A binder for IbpA, an HSP20 family chaperone from Bacillaceae, faces a mixed chemical problem. The site combines acidic side chains, which are costly to strip of water, with hydrophobic groups and strand backbone, each needing a different partner. The binder here is a nanobody.

Target sequence: MGSKKEPNEFEKWLEILLADPFTDYLDETIFRVDVFETEEHYIIEANLPLCTVNQIKVKCHNNTAIIQAYEQNNDYKERSVQLPFTLTDRDVRAYFENDILEVRISKDTIDKCKENVRNIRVSHEGY

Starting nanobody: QVQLVESGGGLVQPGRSLRLSCAASGYTFSSNSMAWYRQAPGKQRELVASISRRGRTYYADSVKGRFTISRDNGKNTVYLQMNSLKPEDTAVYYCNVVFSDYWGQGTQVTVSS

Every structure and binding effect described is predicted by computation, and none is measured. Numbering runs sequentially along each chain, not by an antibody scheme. Each mutant carries swaps in the template, the best nanobody so far; the residues it is said to contact belong to the target.

## Mutant 1: S50K, R56Y, F99T

In CDR2, Ser50 hydrogen-bonds to the target's Glu37 backbone, while Arg56 lies against Phe36 and pairs with Glu45. In CDR3, Phe99 sits among Val35, Tyr42, Leu83, Pro84 and Phe85. Relative to the template, this mutant is predicted to bind about the same, and is set aside. It docks differently: Lys50 pairs with Asp34, Tyr56 hydrogen-bonds to Glu102, and Thr99 meets Asp27. These contacts may offset those lost.

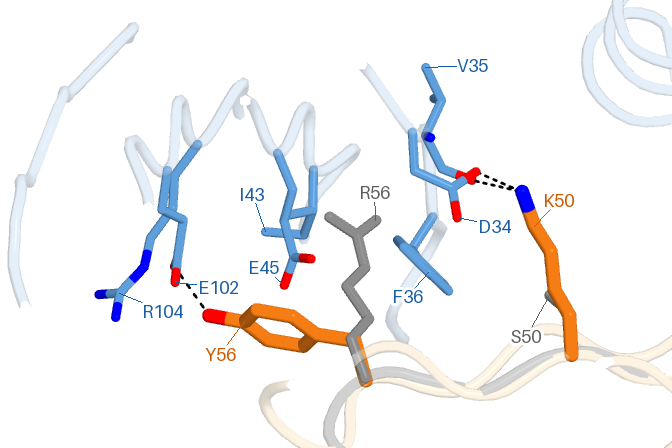
R56Y and S50K near the target's Asp34, Phe36 and Glu102, with the old binder laid onto the new pose (old side chains gray, new orange, target blue). In every panel, a dashed line is a polar contact in that particular model; the discussion ignores those that don't recur across predictions.

## Mutant 2: R53H, Y58H

In CDR2, Arg53 forms a salt bridge with the target's Asp27, and Tyr58 rests on Thr38 and Glu39. The prediction is a regression from the template. No reliable pose emerges; shorter, largely neutral histidine may replace neither residue well.

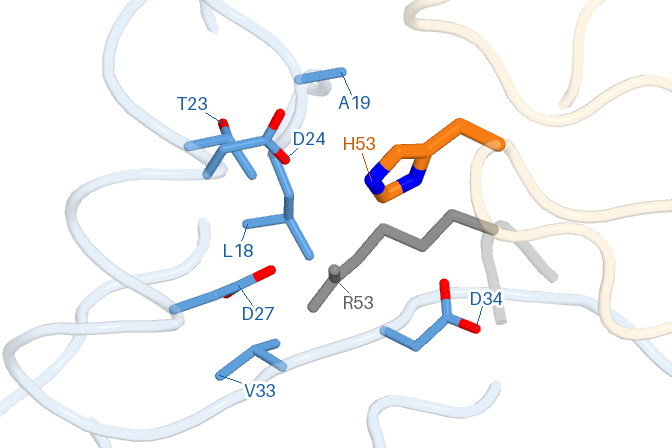
R53H near the target's Thr23, Asp24 and Asp27.

## Mutant 3: R56V

Arg56 spans the target's Phe36 and Glu45. Replacing it with valine lowers predicted affinity sharply and leaves the pose uncertain. Valine presumably lacks both the reach to cover the ring and the charge to meet the acid.

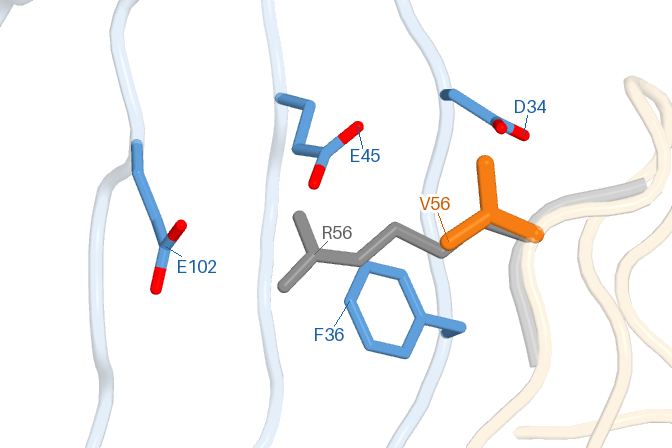
R56V, laid onto the earlier pose, near the target's Phe36 and Glu45.

## Mutant 4: S100A

Ser100, in CDR3, has no persistent partner on the target. The swap is a predicted improvement, and the mutant becomes the template. Ala100 has no partner either, and the binder's Arg56 stops packing against Glu45, so contacts do not explain the gain.

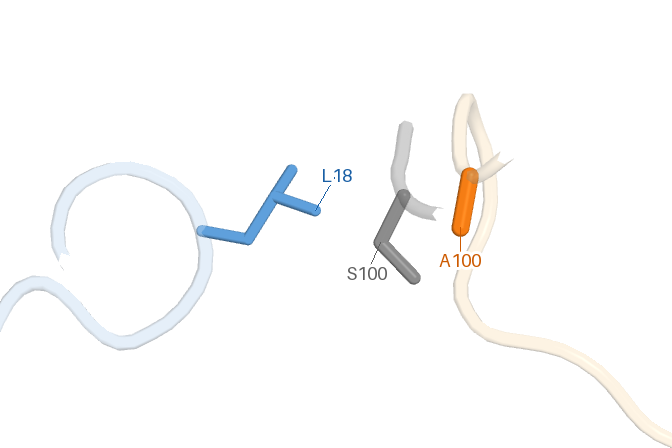
S100A near the target's Leu18.

## Mutant 5: A35F, S52V, Y102F

Ala35 in CDR1 grazes the target's Glu37, Ser52 in CDR2 hydrogen-bonds to Asp34, and Tyr102 in CDR3 touches Lys4. The mutant's affinity is estimated to be far lower than the template's, with no dependable pose. Crowding or lost hydroxyls could be responsible, but the swaps cannot be separated here.

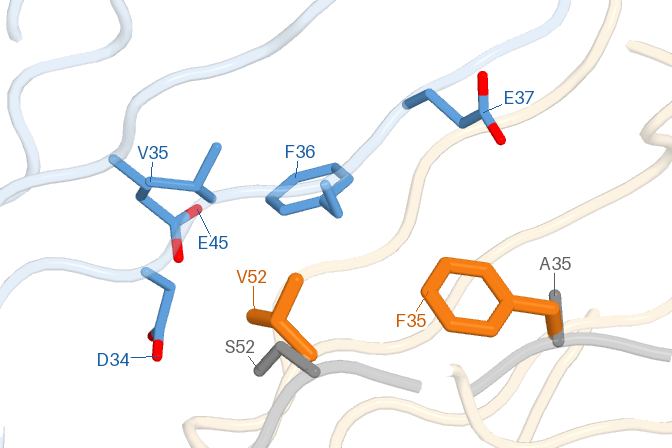
S52V and A35F near the target's Asp34, Phe36 and Glu37.

## Mutant 6: N32D, S33A

In CDR1, Asn32 brushes the target's Leu18 and Ser33 hydrogen-bonds to the Val35 backbone. Carrying both swaps, the binder forms a predicted interaction that roughly matches the template's, and the template stays. Asp32 grazes Leu17, and Ala33 grazes Val35 and Phe36. A new hydrogen bond from the binder's Tyr37 to Lys107 may compensate for the lost one.

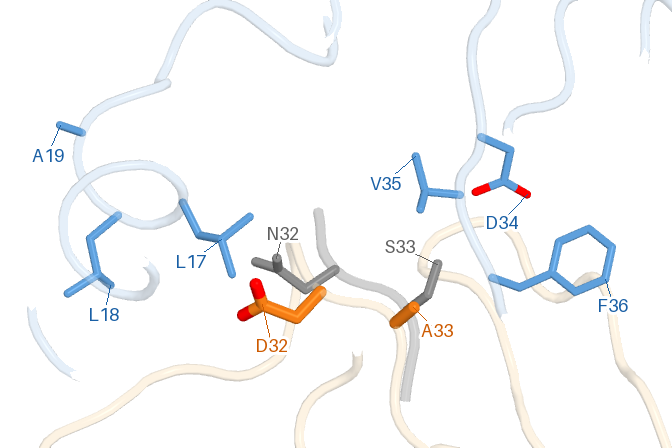
N32D and S33A near the target's Leu17, Leu18 and Val35.

## Mutant 7: S52V

This swap, now alone, removes the Ser52 hydroxyl that bonds to the target's Asp34. Relative to the template, the mutant is expected to bind far worse, and no convincing pose is found. Branched valine may fit poorly where serine sat, and it could by itself account for mutant 5.

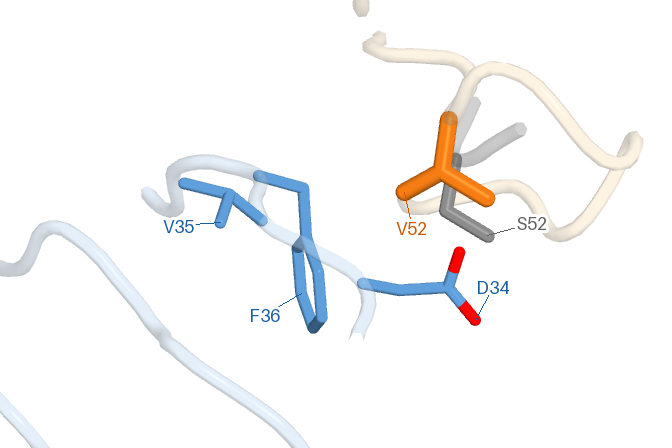
S52V near the target's Asp34 and Phe36.

## Mutant 8: A35E, R56N

Ala35 lies just within reach of the target's Glu37, and Arg56 contacts Phe36 and Glu45. The computed result is a large regression, without a settled pose. Adding an acid near Glu37 and withdrawing a positive charge from Glu45 are both plausible causes.

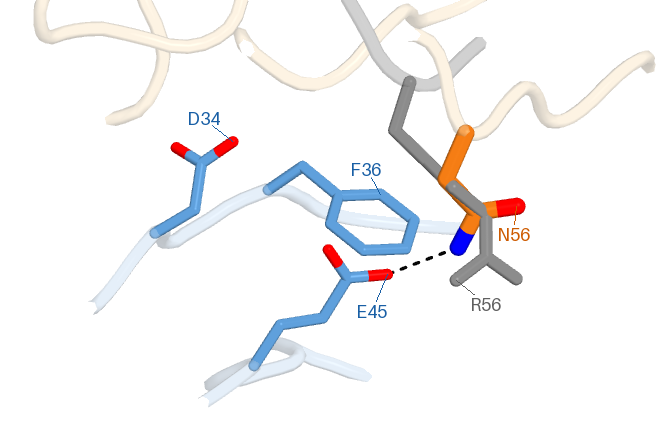
R56N near the target's Phe36 and Glu45.

## Mutant 9: R53I, Y58D, F99L

Arg53 now pairs with the target's Asp24 and Asp27, though it also approaches the like-charged Arg79. Tyr58 touches Thr38, and Phe99 occupies the hydrophobic patch around Tyr42. Together the swaps lower predicted affinity steeply. The pose is unresolved, and no single swap can be blamed.

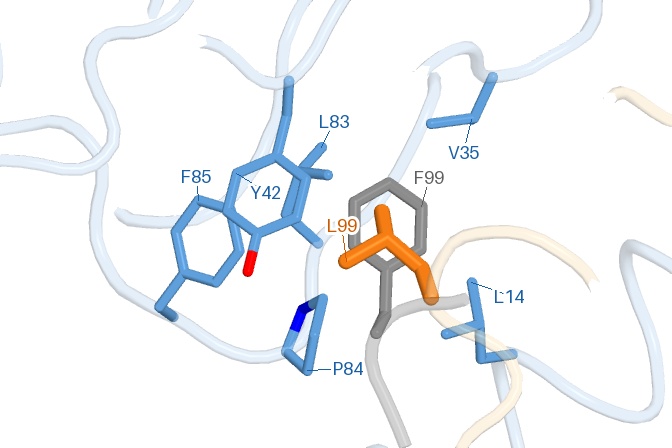
F99L near the target's Tyr42, Leu83, Pro84 and Phe85.

## Mutant 10: N32K, R53T, D101T

Asn32 skims the target's Leu18, Arg53 bridges Asp24 and Asp27, and Asp101 in CDR3 has no stable contact. The combination is a predicted improvement and becomes the template.

The pose shifts. Lys32 lightly touches Leu17, Leu18, Thr23 and Asp34, Thr53 grazes Asp34, and Thr101 meets the helix at Glu11 and Leu14. The binder's Thr28 gains a hydrogen bond to Asp24, and Ser33 replaces Ser52 in bonding to Asp34. This rearrangement seems to outweigh the lost salt bridges, although credit cannot be divided.

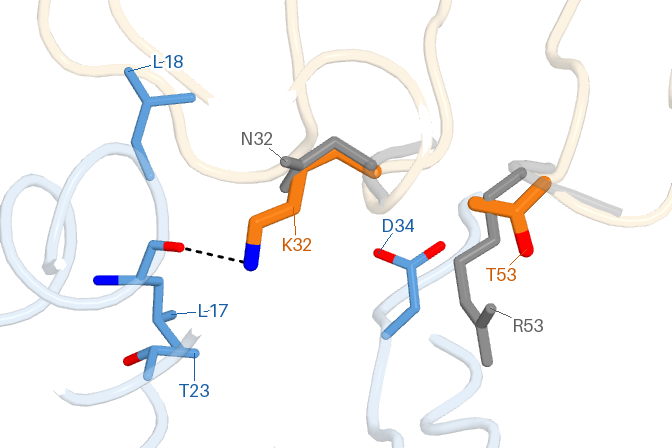
R53T and N32K near the target's Leu18, Thr23 and Asp34, with the old binder laid onto the new pose.

## Mutant 11: S52L, Y58K

Ser52 now rests on the target's Phe36; Tyr58 covers Phe36 and Thr38 and hydrogen-bonds to Glu39. Affinity is estimated to fall far below the template's, and no trustworthy pose results. Leucine, like valine, may be too bulky at 52, though Y58K could contribute.

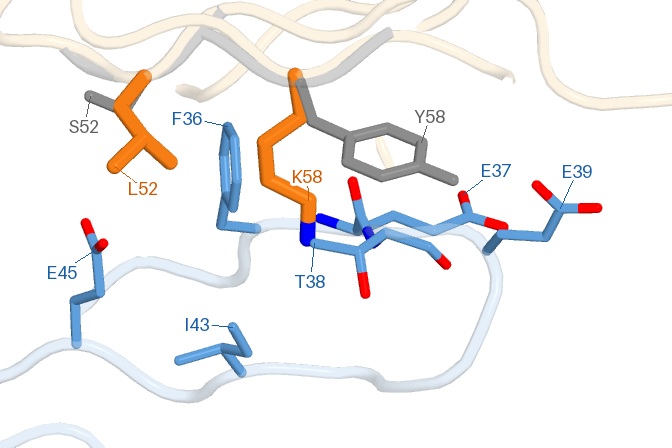
Y58K and S52L, laid onto the earlier pose, near the target's Phe36, Thr38 and Glu39.

## Mutant 12: F99L

Phe99 contacts the target's Leu14, Val35, Tyr42, Leu83, Pro84 and Phe85. With leucine, the modelled interaction about matches that of the template, which is retained. Leu99 keeps Tyr42, Pro84 and Phe85, suggesting that this patch needs hydrophobic bulk more than an aromatic ring.

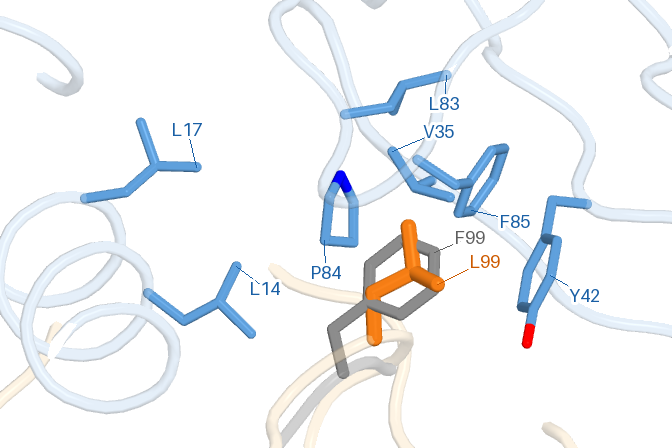
F99L near the target's Tyr42, Pro84 and Phe85.

## Mutant 13: K32D, T53R, Y58F

Lys32 and Thr53 both graze the target's Asp34, and Tyr58 hydrogen-bonds to Glu39. Relative to the template, this mutant is predicted to bind worse. Asp32 touches Leu18, Phe58 loses the Glu39 bonds, and Arg53 regains Asp24 and Asp27. The pose shifts, and the binder's Thr28 and Ser33 lose their bonds to Asp24 and Asp34, apparently a poor exchange for salt bridges.

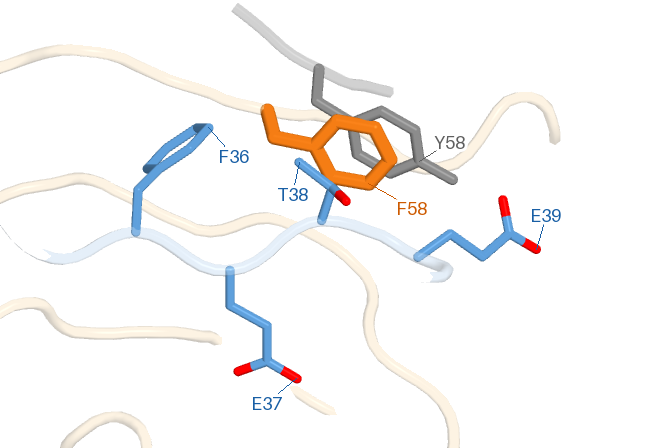
Y58F near the target's Thr38 and Glu39.

## Mutant 14: Y27F, Y58F, F99H

Tyr27 in CDR1 leans on the target's Leu18, Tyr58 bonds to Glu39, and Phe99 fills its hydrophobic patch. The prediction is a regression from the template. In a shifted pose, Phe27 has no lasting contact, Phe58 packs without hydrogen bonds, and His99 keeps only Pro84. The binder's Val97 also leaves Leu18, so reduced hydrophobic burial is a likely contributor.

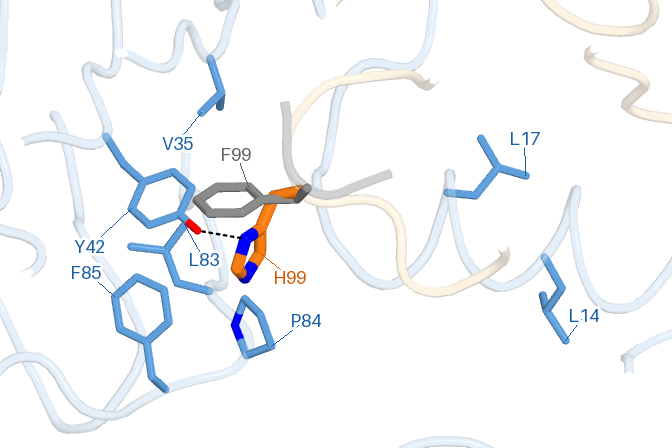
F99H near the target's Tyr42, Pro84 and Phe85.

## Mutant 15: S52A

Ser52 sits against the target's Phe36. Trimming it to alanine lowers predicted affinity. Ala52 still touches Phe36, and the binder's Lys32 packs on Leu18, so the contacts leave the loss unexplained. The hydroxyl may help shape CDR2.

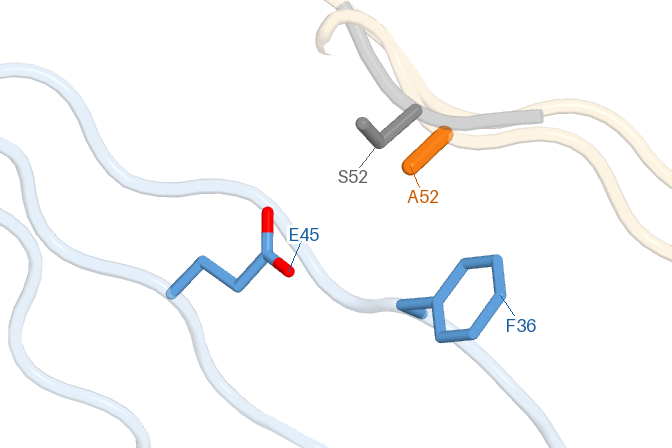
S52A near the target's Phe36 and Glu45.

## Mutant 16: S33L, V98P

Ser33 hydrogen-bonds to the target's Asp34, and Val98 in CDR3 lies along Val35, Phe36, Glu37 and Tyr42. The pair is expected to impair binding severely, and yields no credible pose. Leucine has no hydroxyl for Asp34 and proline may distort CDR3; either could suffice.

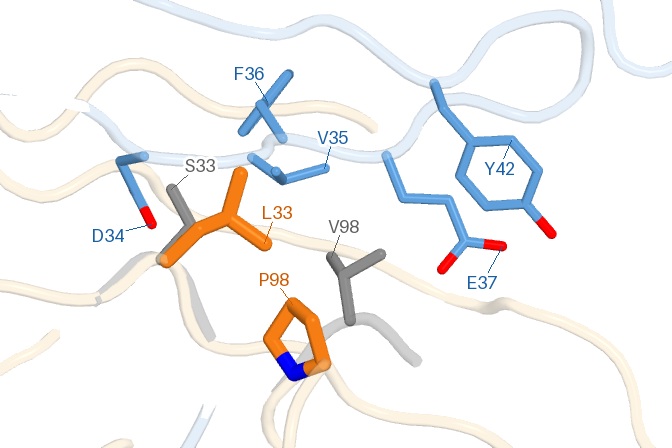
V98P and S33L, laid onto the earlier pose, near the target's Asp34, Phe36 and Tyr42.

## Mutant 17: S50V, Y58D

Ser50 touches the target's Phe36 and bonds to the Glu37 backbone; Tyr58 contacts Phe36, Thr38 and Glu39. The mutant's affinity is estimated to be higher than the template's, and it takes over that role. Val50 packs on Phe36, while Asp58 keeps Thr38 and the Glu39 backbone bond. The binder's Thr53 gains hydrogen bonds to Asp34, although Thr101 leaves Glu11. Valine may suit the ring better than serine, but neither swap is tested alone.

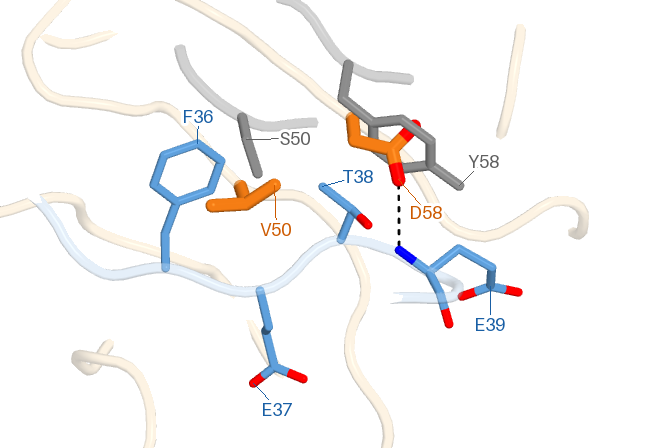
Y58D and S50V near the target's Phe36, Thr38 and Glu39.

## Mutant 18: F99S

Phe99 packs against the target's Tyr42, Leu83, Pro84 and Phe85. Carrying serine, the binder forms a far weaker predicted interaction. Ser99 merely brushes Glu15, the pose shifts, and the binder's Val2 and Tyr27 lose Leu18. Phenylalanine appears to anchor this pose; mutant 1 tolerated threonine only with other swaps and different docking.

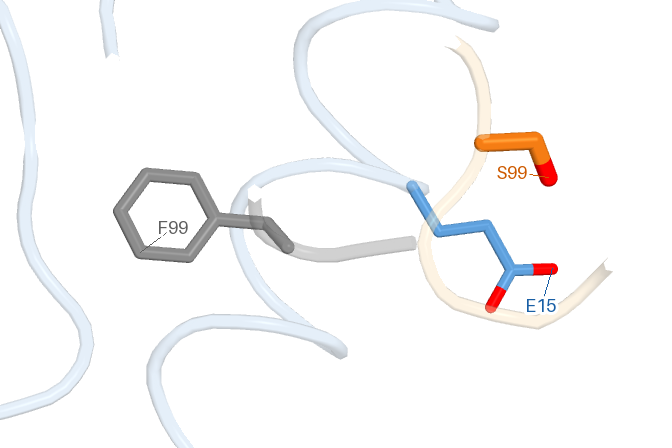
F99S near the target's Glu15, with the old binder laid onto the new pose.

## What the target asks of a binder

The best design is mutant 17, which carries N32K, S50V, R53T, Y58D, S100A and D101T and is predicted to bind far better than the starting nanobody.

Final nanobody: QVQLVESGGGLVQPGRSLRLSCAASGYTFSSKSMAWYRQAPGKQRELVAVISTRGRTDYADSVKGRFTISRDNGKNTVYLQMNSLKPEDTAVYYCNVVFATYWGQGTQVTVSS

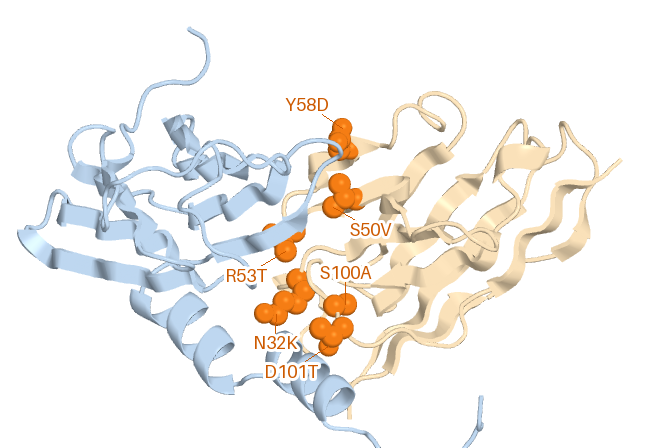
The final complex, target pale blue and binder pale orange, with side chains that differ from the start as orange spheres.

The predictions favor a large hydrophobic residue, phenylalanine or leucine, at binder position 99, against the target's Tyr42, Pro84 and Phe85. Beside it, the binder's Val98 follows the strand from Val35 to Glu37, and its Val2, Tyr27, Lys32 and Val97 cover the target's Leu18.

The target's Phe36 is met by the binder's Val50, Ser52 and Arg56, the last also pairing with Glu45 and Glu102. Elsewhere the favored design meets acids with hydroxyls: Thr28 for the target's Asp24, Ser33 and Thr53 for Asp34, and Tyr37 for Glu37. Position 58 can hold tyrosine or, alongside Val50, aspartate, both bonding to the Glu39 backbone.

In this pose, the predictions argue against replacing Ser52, shortening Arg56, or placing a small polar residue at 99. Larger residues at 35, and leucine at 33 with proline at 98, are also suspect, though tested only in combination.